# Shaping a nanobody against a DUF4258 protein

A histidine, able to stack against side chains or form hydrogen bonds, sits on the helical side of this binding site. Beside it, strands expose hydrophobic side chains and lead to an acidic loop. The target is a DUF4258 domain-containing protein from a Candidatus Pacearchaeota archaeon.

Target sequence: MKIILTQHVKEQMEERGISEDEIINTIKYPENTRKIDELYYAQKKTAQGTIEVVYEKQSYIKVITVYPL

Starting nanobody: QVQLQESGGGLVQAGGSLRLSCAASGRTFLIDAMGWFRQAPGKEREFVAAIDLRDGSTYDADSVKGRFAISRDNAKNTVYLQMNSLKPEDTAVYYCAASNIAYKLYKETRYHYWGQGTQVTVSS

Folding the sequences together gives this model.
Amino acid sequence: MKIILTQHVKEQMEERGISEDEIINTIKYPENTRKIDELYYAQKKTAQGTIEVVYEKQSYIKVITVYPL
Amino acid sequence: QVQLQESGGGLVQAGGSLRLSCAASGRTFLIDAMGWFRQAPGKEREFVAAIDLRDGSTYDADSVKGRFAISRDNAKNTVYLQMNSLKPEDTAVYYCAASNIAYKLYKETRYHYWGQGTQVTVSS
Repeated sequence: MKIILTQHVKEQMEERGISEDEIINTIKYPENTRKIDELYYAQKKTAQGTIEVVYEKQSYIKVITVYPL
Repeated sequence: QVQLQESGGGLVQAGGSLRLSCAASGRTFLIDAMGWFRQAPGKEREFVAAIDLRDGSTYDADSVKGRFAISRDNAKNTVYLQMNSLKPEDTAVYYCAASNIAYKLYKETRYHYWGQGTQVTVSS
């Protein structure tokens, strides 16, 4: 299943110091995941702290936003 | 994490105007959107208006379209709800809300941070 990062998310990654690999790993190997409505909230510890990746799952995974906790 | 403080509520005659304010503090860099919801006695909380803080796009519920306008200050830490042509059915507690997610902002579940609410009463 393909993971799509929009230009907005790429800007957030740069601003927040979160790499594409960290996002992919959080989606594939989360330490915590919850679903509210159509959105998944996945969490994983990184070297810089815990991040949360919010995504929608369709025929592909659309990353909506990413932020540090 | 993020605190929201509403102000500007009160009693107003039908046909009148009122401006609500909501100031955000704390980890405000996480906020991508802010909005207003309202709850009348005995009813479920309903969406009123929202603003995407990334690009300034605004969204209004049909029931207030043309009468209410959401806006923000240049610092993006304060949003306003200008309420014109007020009707008795606008009587409610108005809640400011903020979201880390600027996506389908009419959904209440997008909003993680909520103010305490401010009462608006419209008399006939």

All structures and binding outcomes here are computed predictions, not measurements. Numbering runs sequentially along each chain rather than following an antibody scheme. Every replacement is in the nanobody, and each trial modifies the template, the best design so far.

## Trial 1: R27Y and R110P

Predicted binding by the R27Y/R110P variant trails the template's by a wide margin. No reliable pose emerges. In the template, R27 of CDR1 only grazes the target, whereas R110 of CDR3 forms salt bridges with target D37 and E38 and rests on L39. Proline cannot supply that charge and restricts the backbone, a plausible cause.

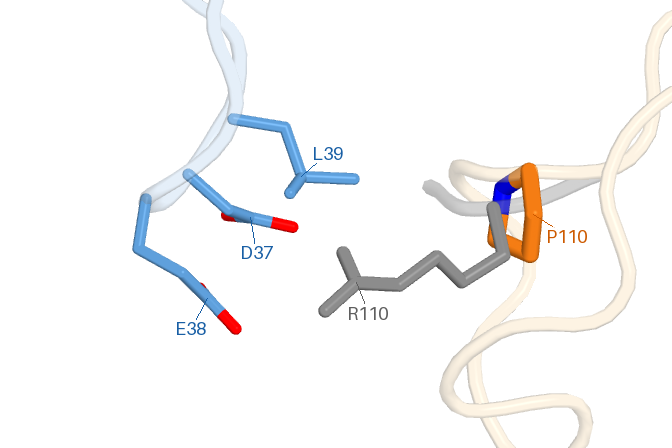
R110P beside target D37, E38 and L39, with the old side chain gray, the new one orange and target residues blue. Here and below, any dashes link polar atoms that lie close in one sampled model; the text counts only contacts that most of the models share.

## Trial 2: R54K and R110Y

Introducing R54K and R110Y decreases predicted affinity. In CDR2, K54 trades a hydrogen bond with target H8 for a salt bridge to E15. Y110 lies against the target's acidic loop and bonds to the E38 backbone, but both of arginine's salt bridges disappear. The added packing may not repay that loss.

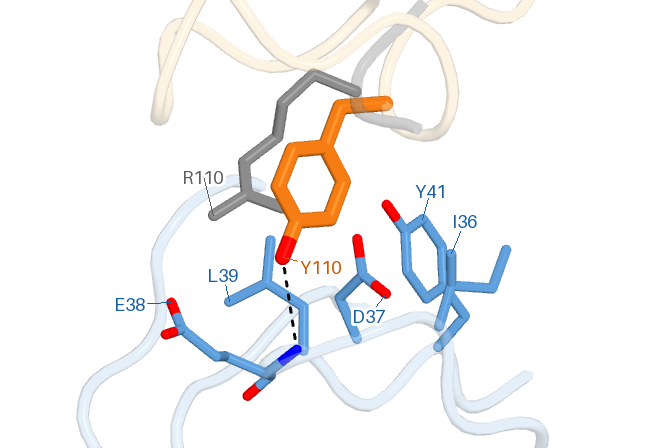
R110Y among target I36, D37, E38, L39 and Y41.

## Trial 3: F29W and Y103F

The predicted effect of F29W and Y103F on binding is neutral. W29 in CDR1 keeps its backbone hydrogen bond to target R16 and adds packing on R16 and P68. F103 in CDR3 loses contact with target E56 but still covers L39 and I64. The hydroxyl may be dispensable, or the two changes may cancel.

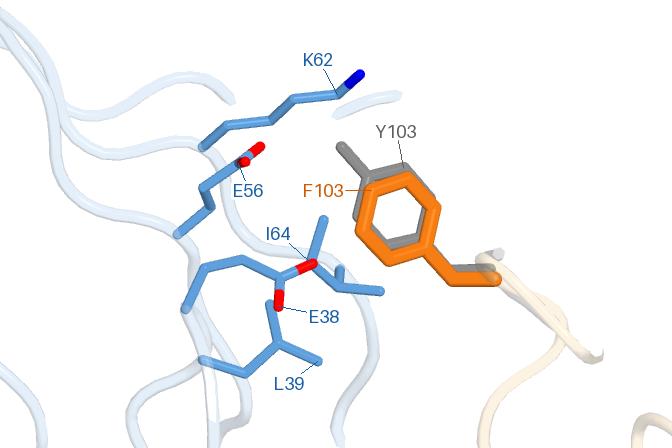
Y103F near target L39, E56 and I64.

## Trial 4: R54F, Y103D and R110Y

Modelled binding by the R54F/Y103D/R110Y variant falls far below the template's. Its placement is uncertain, but aspartate would put a negative charge near target E56 and remove the ring covering L39 and I64. The side-chain bond to target H8 and R110's salt bridges would also go.

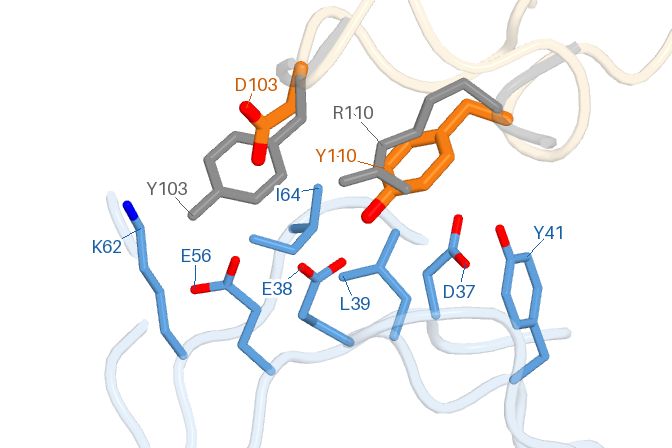
R110Y and Y103D near target D37, E38, L39, E56 and I64.

## Trial 5: N100S, T109R and R110K

Introducing N100S, T109R and R110K sharply lowers expected affinity. The model cannot place this variant confidently. All three CDR3 positions touch the target in the template: N100 at Y67, T109 at I36 and D37, and R110 along the acidic loop. Positive charge alone appears insufficient here.

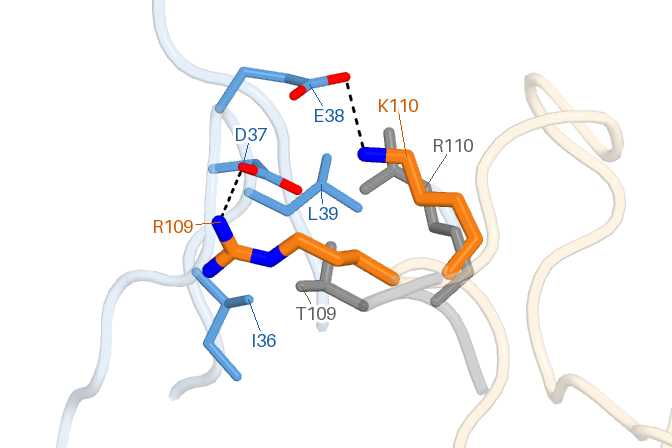
R110K and T109R beside target I36, D37, E38 and L39.

## Trial 6: D32P and R110I

The computed effect of D32P and R110I on binding is negative. Proline removes the CDR1 hydrogen bond to target Q12, and the nanobody's F29 loses its bond to R16. I110 merely brushes target Y41 and forms no salt bridges. Both sides of the interface thus lose polar contacts.

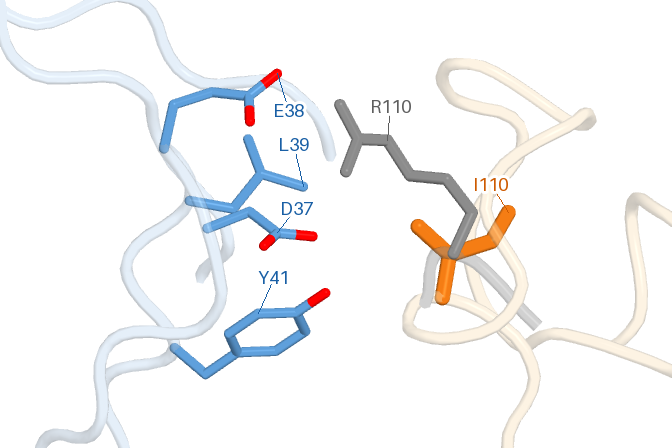
R110I near target D37, E38, L39 and Y41.

## Trial 7: N100L and K104R

Predicted binding by the N100L/K104R variant surpasses the template's. Leucine offers target Y67 a more hydrophobic partner than asparagine. In CDR3, K104 paired only with target E38, while arginine's broad guanidinium group reaches both E38 and E56. Either change could outweigh the loss of F29's backbone bond, and both enter the template.

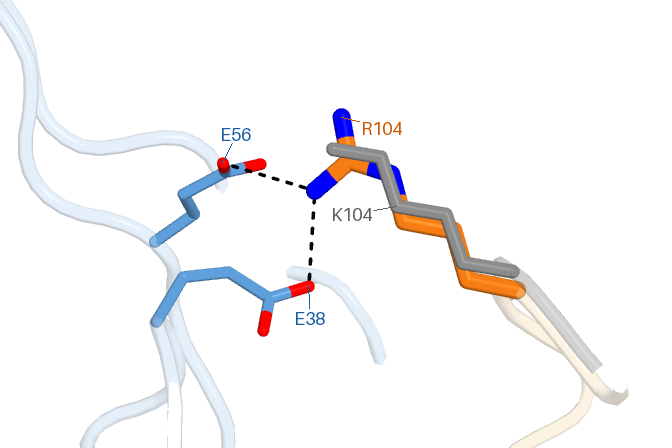
K104R with target E38 and E56.

## Trial 8: D32E and I101R

Introducing D32E and I101R greatly decreases modelled affinity. No dependable pose results. The template's D32 engages target Q12 and R16, and glutamate preserves its charge. Arginine is the likelier problem, putting a long, charged chain where I101 of CDR3 nestles against target Y41, V54 and T65.

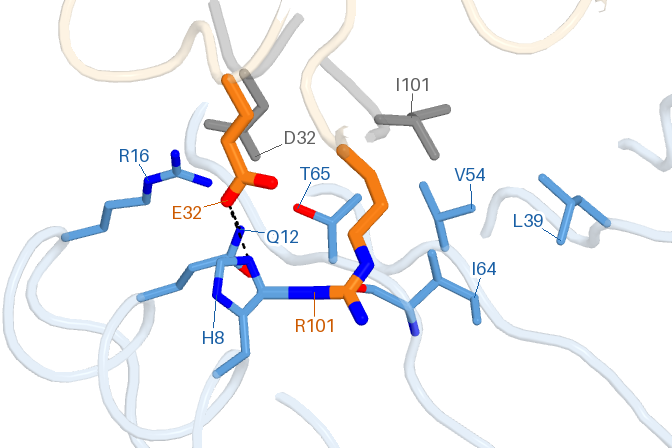
I101R and D32E near target Q12, R16, V54 and T65.

## Trial 9: R27Y and Y103I

The predicted effect of R27Y and Y103I on binding is strongly negative. The pose is unresolved. Isoleucine cannot bond to target E56 and may cover L39 and I64 less well than a flat ring. However, R27Y also appears in trial 1, so it cannot be dismissed despite its peripheral position.

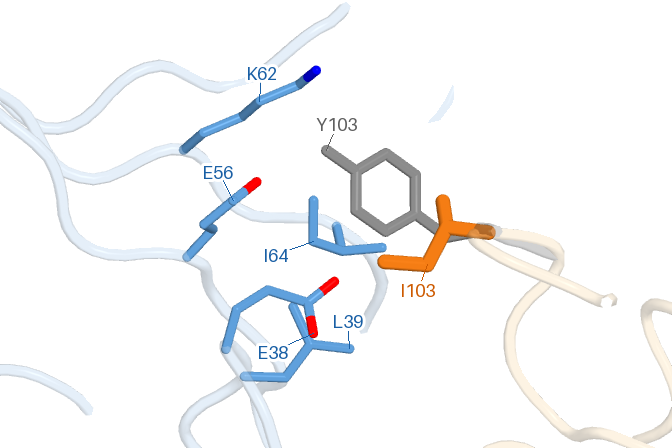
Y103I, laid onto the earlier design's pose, near target L39, E56 and I64.

## Trial 10: R54Y and I101V

Computed binding by the R54Y/I101V variant exceeds the template's. Y54 keeps the packing on target H8 and adds both packing and a hydrogen bond with E11. The smaller V101 releases target Y41 but retains V54 and T65.

Nearby, the nanobody's F29 regains its backbone bond, and D32 exchanges its salt bridge with target R16 for hydrogen bonds to H8 and T65. This suggests a slightly different seating. Both replacements are carried forward.

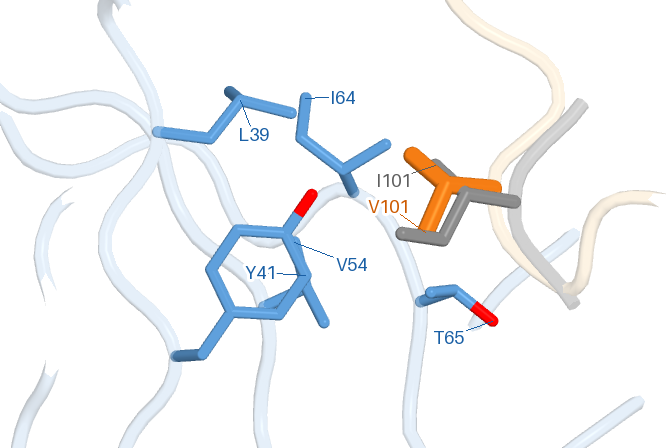
I101V near target Y41, V54 and T65.

## Trial 11: L30R and T109I

Introducing L30R and T109I lowers predicted affinity. In CDR1, R30 trades packing on target P68 for contact with Y67 and a bond to the P68 backbone. I109 still touches target I36 but lacks a hydroxyl for D37, and the nanobody's D32 lets go of H8. New salt bridges from its D32 and K107 apparently do not compensate.

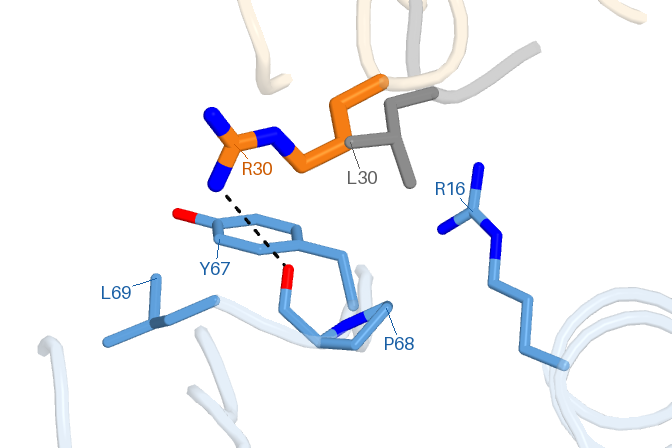
L30R near target R16, Y67, P68 and L69.

## Trial 12: D32N and L100Q

The modelled effect of D32N and L100Q on binding is negative. Uncharged N32 retains the hydrogen bond to target T65 but loses those to H8 and Q12. Q100 stays on target Y67, yet its backbone bond to T65 disappears, as does V101's packing there. Either amide could be responsible.

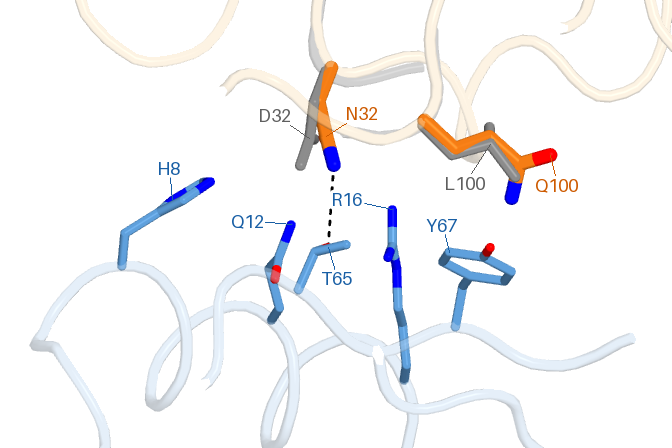
D32N and L100Q with target H8, Q12, T65 and Y67.

## Trial 13: I31V and D32E

Predicted binding by the I31V/D32E variant resembles the template's. CDR1 position 31 makes no lasting contact with either side chain. E32 keeps the bonds to target H8 and Q12 and swaps T65 for a salt bridge with R16, seemingly an even trade. The template stays, and this tolerance of glutamate points further to I101R in trial 8.

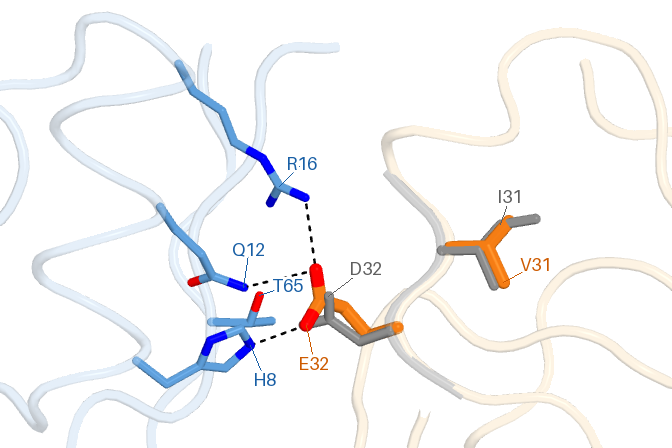
D32E and I31V near target H8, Q12, R16 and T65.

## Trial 14: D32P, R104G and R110Q

Introducing D32P, R104G and R110Q markedly decreases expected affinity. No convincing complex is found. The replacements remove the carboxylate facing target H8, Q12 and T65 and both arginines serving D37, E38 and E56, probably leaving too few anchors.

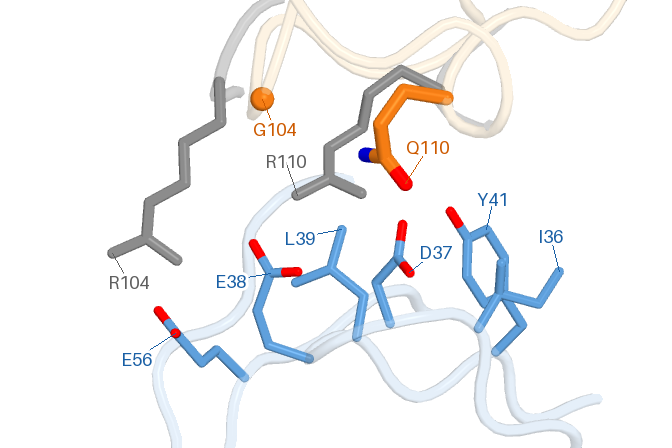
R110Q and R104G, laid onto the earlier design's pose, near target D37, E38 and E56.

## Trial 15: D32L and E108Q

The computed effect of D32L and E108Q on binding is strongly negative. L32 only skims target Q12, R16 and T65, all of aspartate's hydrogen bonds vanish, and Y54 stops packing on target E11. CDR3 position 108 has no stable contact before or after, so leucine in a polar site is the likelier cause.

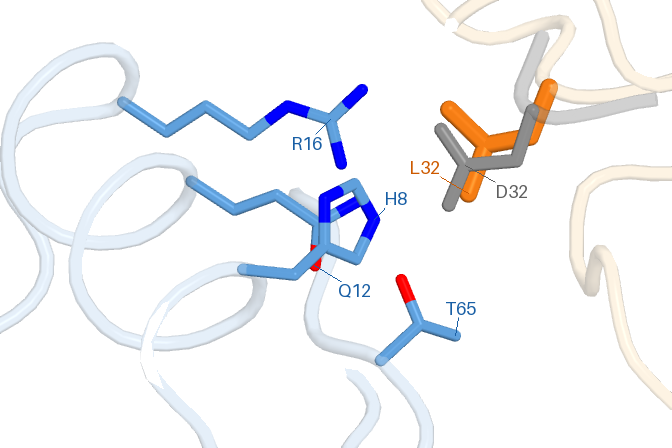
D32L with target H8, Q12, R16 and T65.

## Trial 16: R104H, T109A and R110K

Modelled binding by the R104H/T109A/R110K variant lags far behind the template's. Its pose is uncertain. Short, mostly neutral histidine is unlikely to bridge target E38 and E56, and alanine cannot bond to D37 as threonine does. Lysine keeps the charge at 110 but offers fewer hydrogen bonds than arginine.

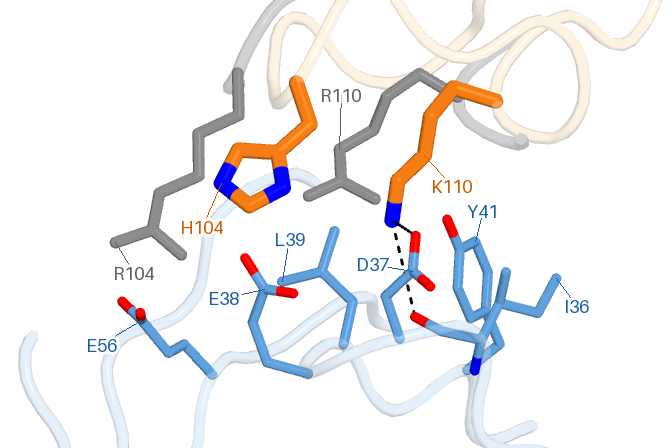
R110K and R104H near target D37, E38, L39 and E56.

## Trial 17: I31V, D32E and H112Q

Introducing I31V, D32E and H112Q increases predicted affinity. E32 engages target H8, Q12 and R16 as in trial 13, V31 stays clear, and the nanobody's L30 gains packing on R16. The only sequence difference from that neutral trial is H112Q in CDR3, which therefore seems to tip the balance. Its faint new contact with target Y41 hardly explains why. All three join the template.

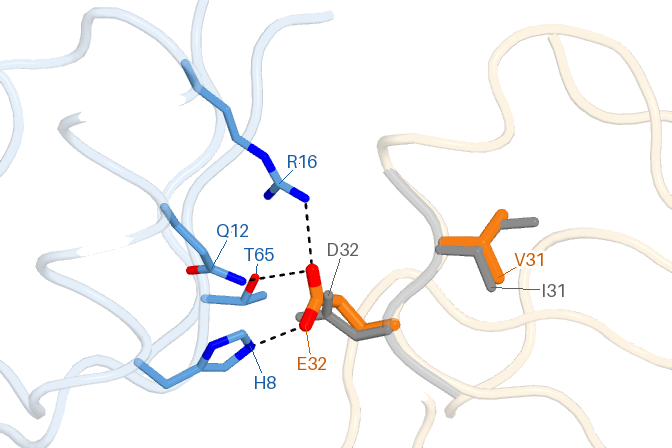
D32E and I31V beside target H8, Q12, R16 and T65.

## Trial 18: R27K and Y103R

The predicted effect of R27K and Y103R on binding is strongly negative. K27 loses a marginal contact with target P68 and L69. R103 pairs with target E56 and touches I64 but leaves L39, while the nanobody's R104 loses E56 and L100 loses its backbone bond to T65. The arginines may compete for one acid, and the missing ring probably matters too.

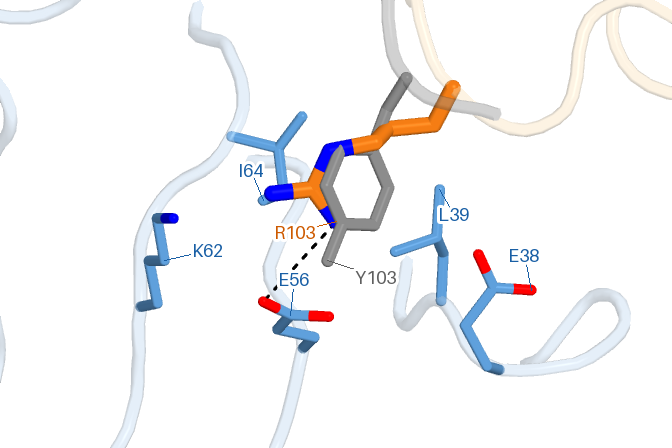
Y103R near target L39, E56 and I64.

## What this target wants from a binder

The best design comes from trial 17. It carries I31V, D32E, R54Y, N100L, I101V, K104R and H112Q, has a confidently modelled interface, and is predicted to bind far better than the starting nanobody.

Final sequence: QVQLQESGGGLVQAGGSLRLSCAASGRTFLVEAMGWFRQAPGKEREFVAAIDLYDGSTYDADSVKGRFAISRDNAKNTVYLQMNSLKPEDTAVYYCAASLVAYRLYKETRYQYWGQGTQVTVSS

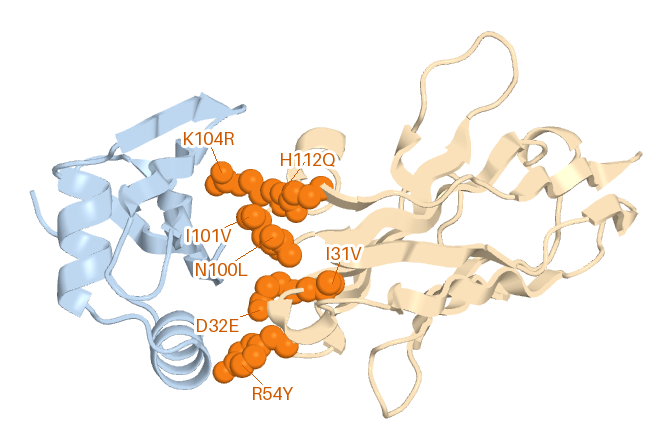
The whole final complex, with the target pale blue, the nanobody pale orange and side chains that differ from the start as orange spheres.

On the helical side, the predictions favor an acid at nanobody position 32, facing target H8, Q12 and R16, and tyrosine at 54 against target H8 and E11. Leucine at 30 covers target P68.

Across the strands, they favor leucine at 100 on target Y67, a compact hydrophobe at 101 on V54 and T65, and an aromatic ring at 103 over L39 and I64. For target D37, E38 and E56, they favor arginines at 104 and 110, supported by threonine at 109. Glutamine at 112 appears helpful alongside V31 and E32.

The predictions disfavor an uncharged residue at 32, arginine at 101, a nonaromatic residue at 103 and any tested substitute for R110. Because every trial combines replacements, these preferences for individual positions remain inferences.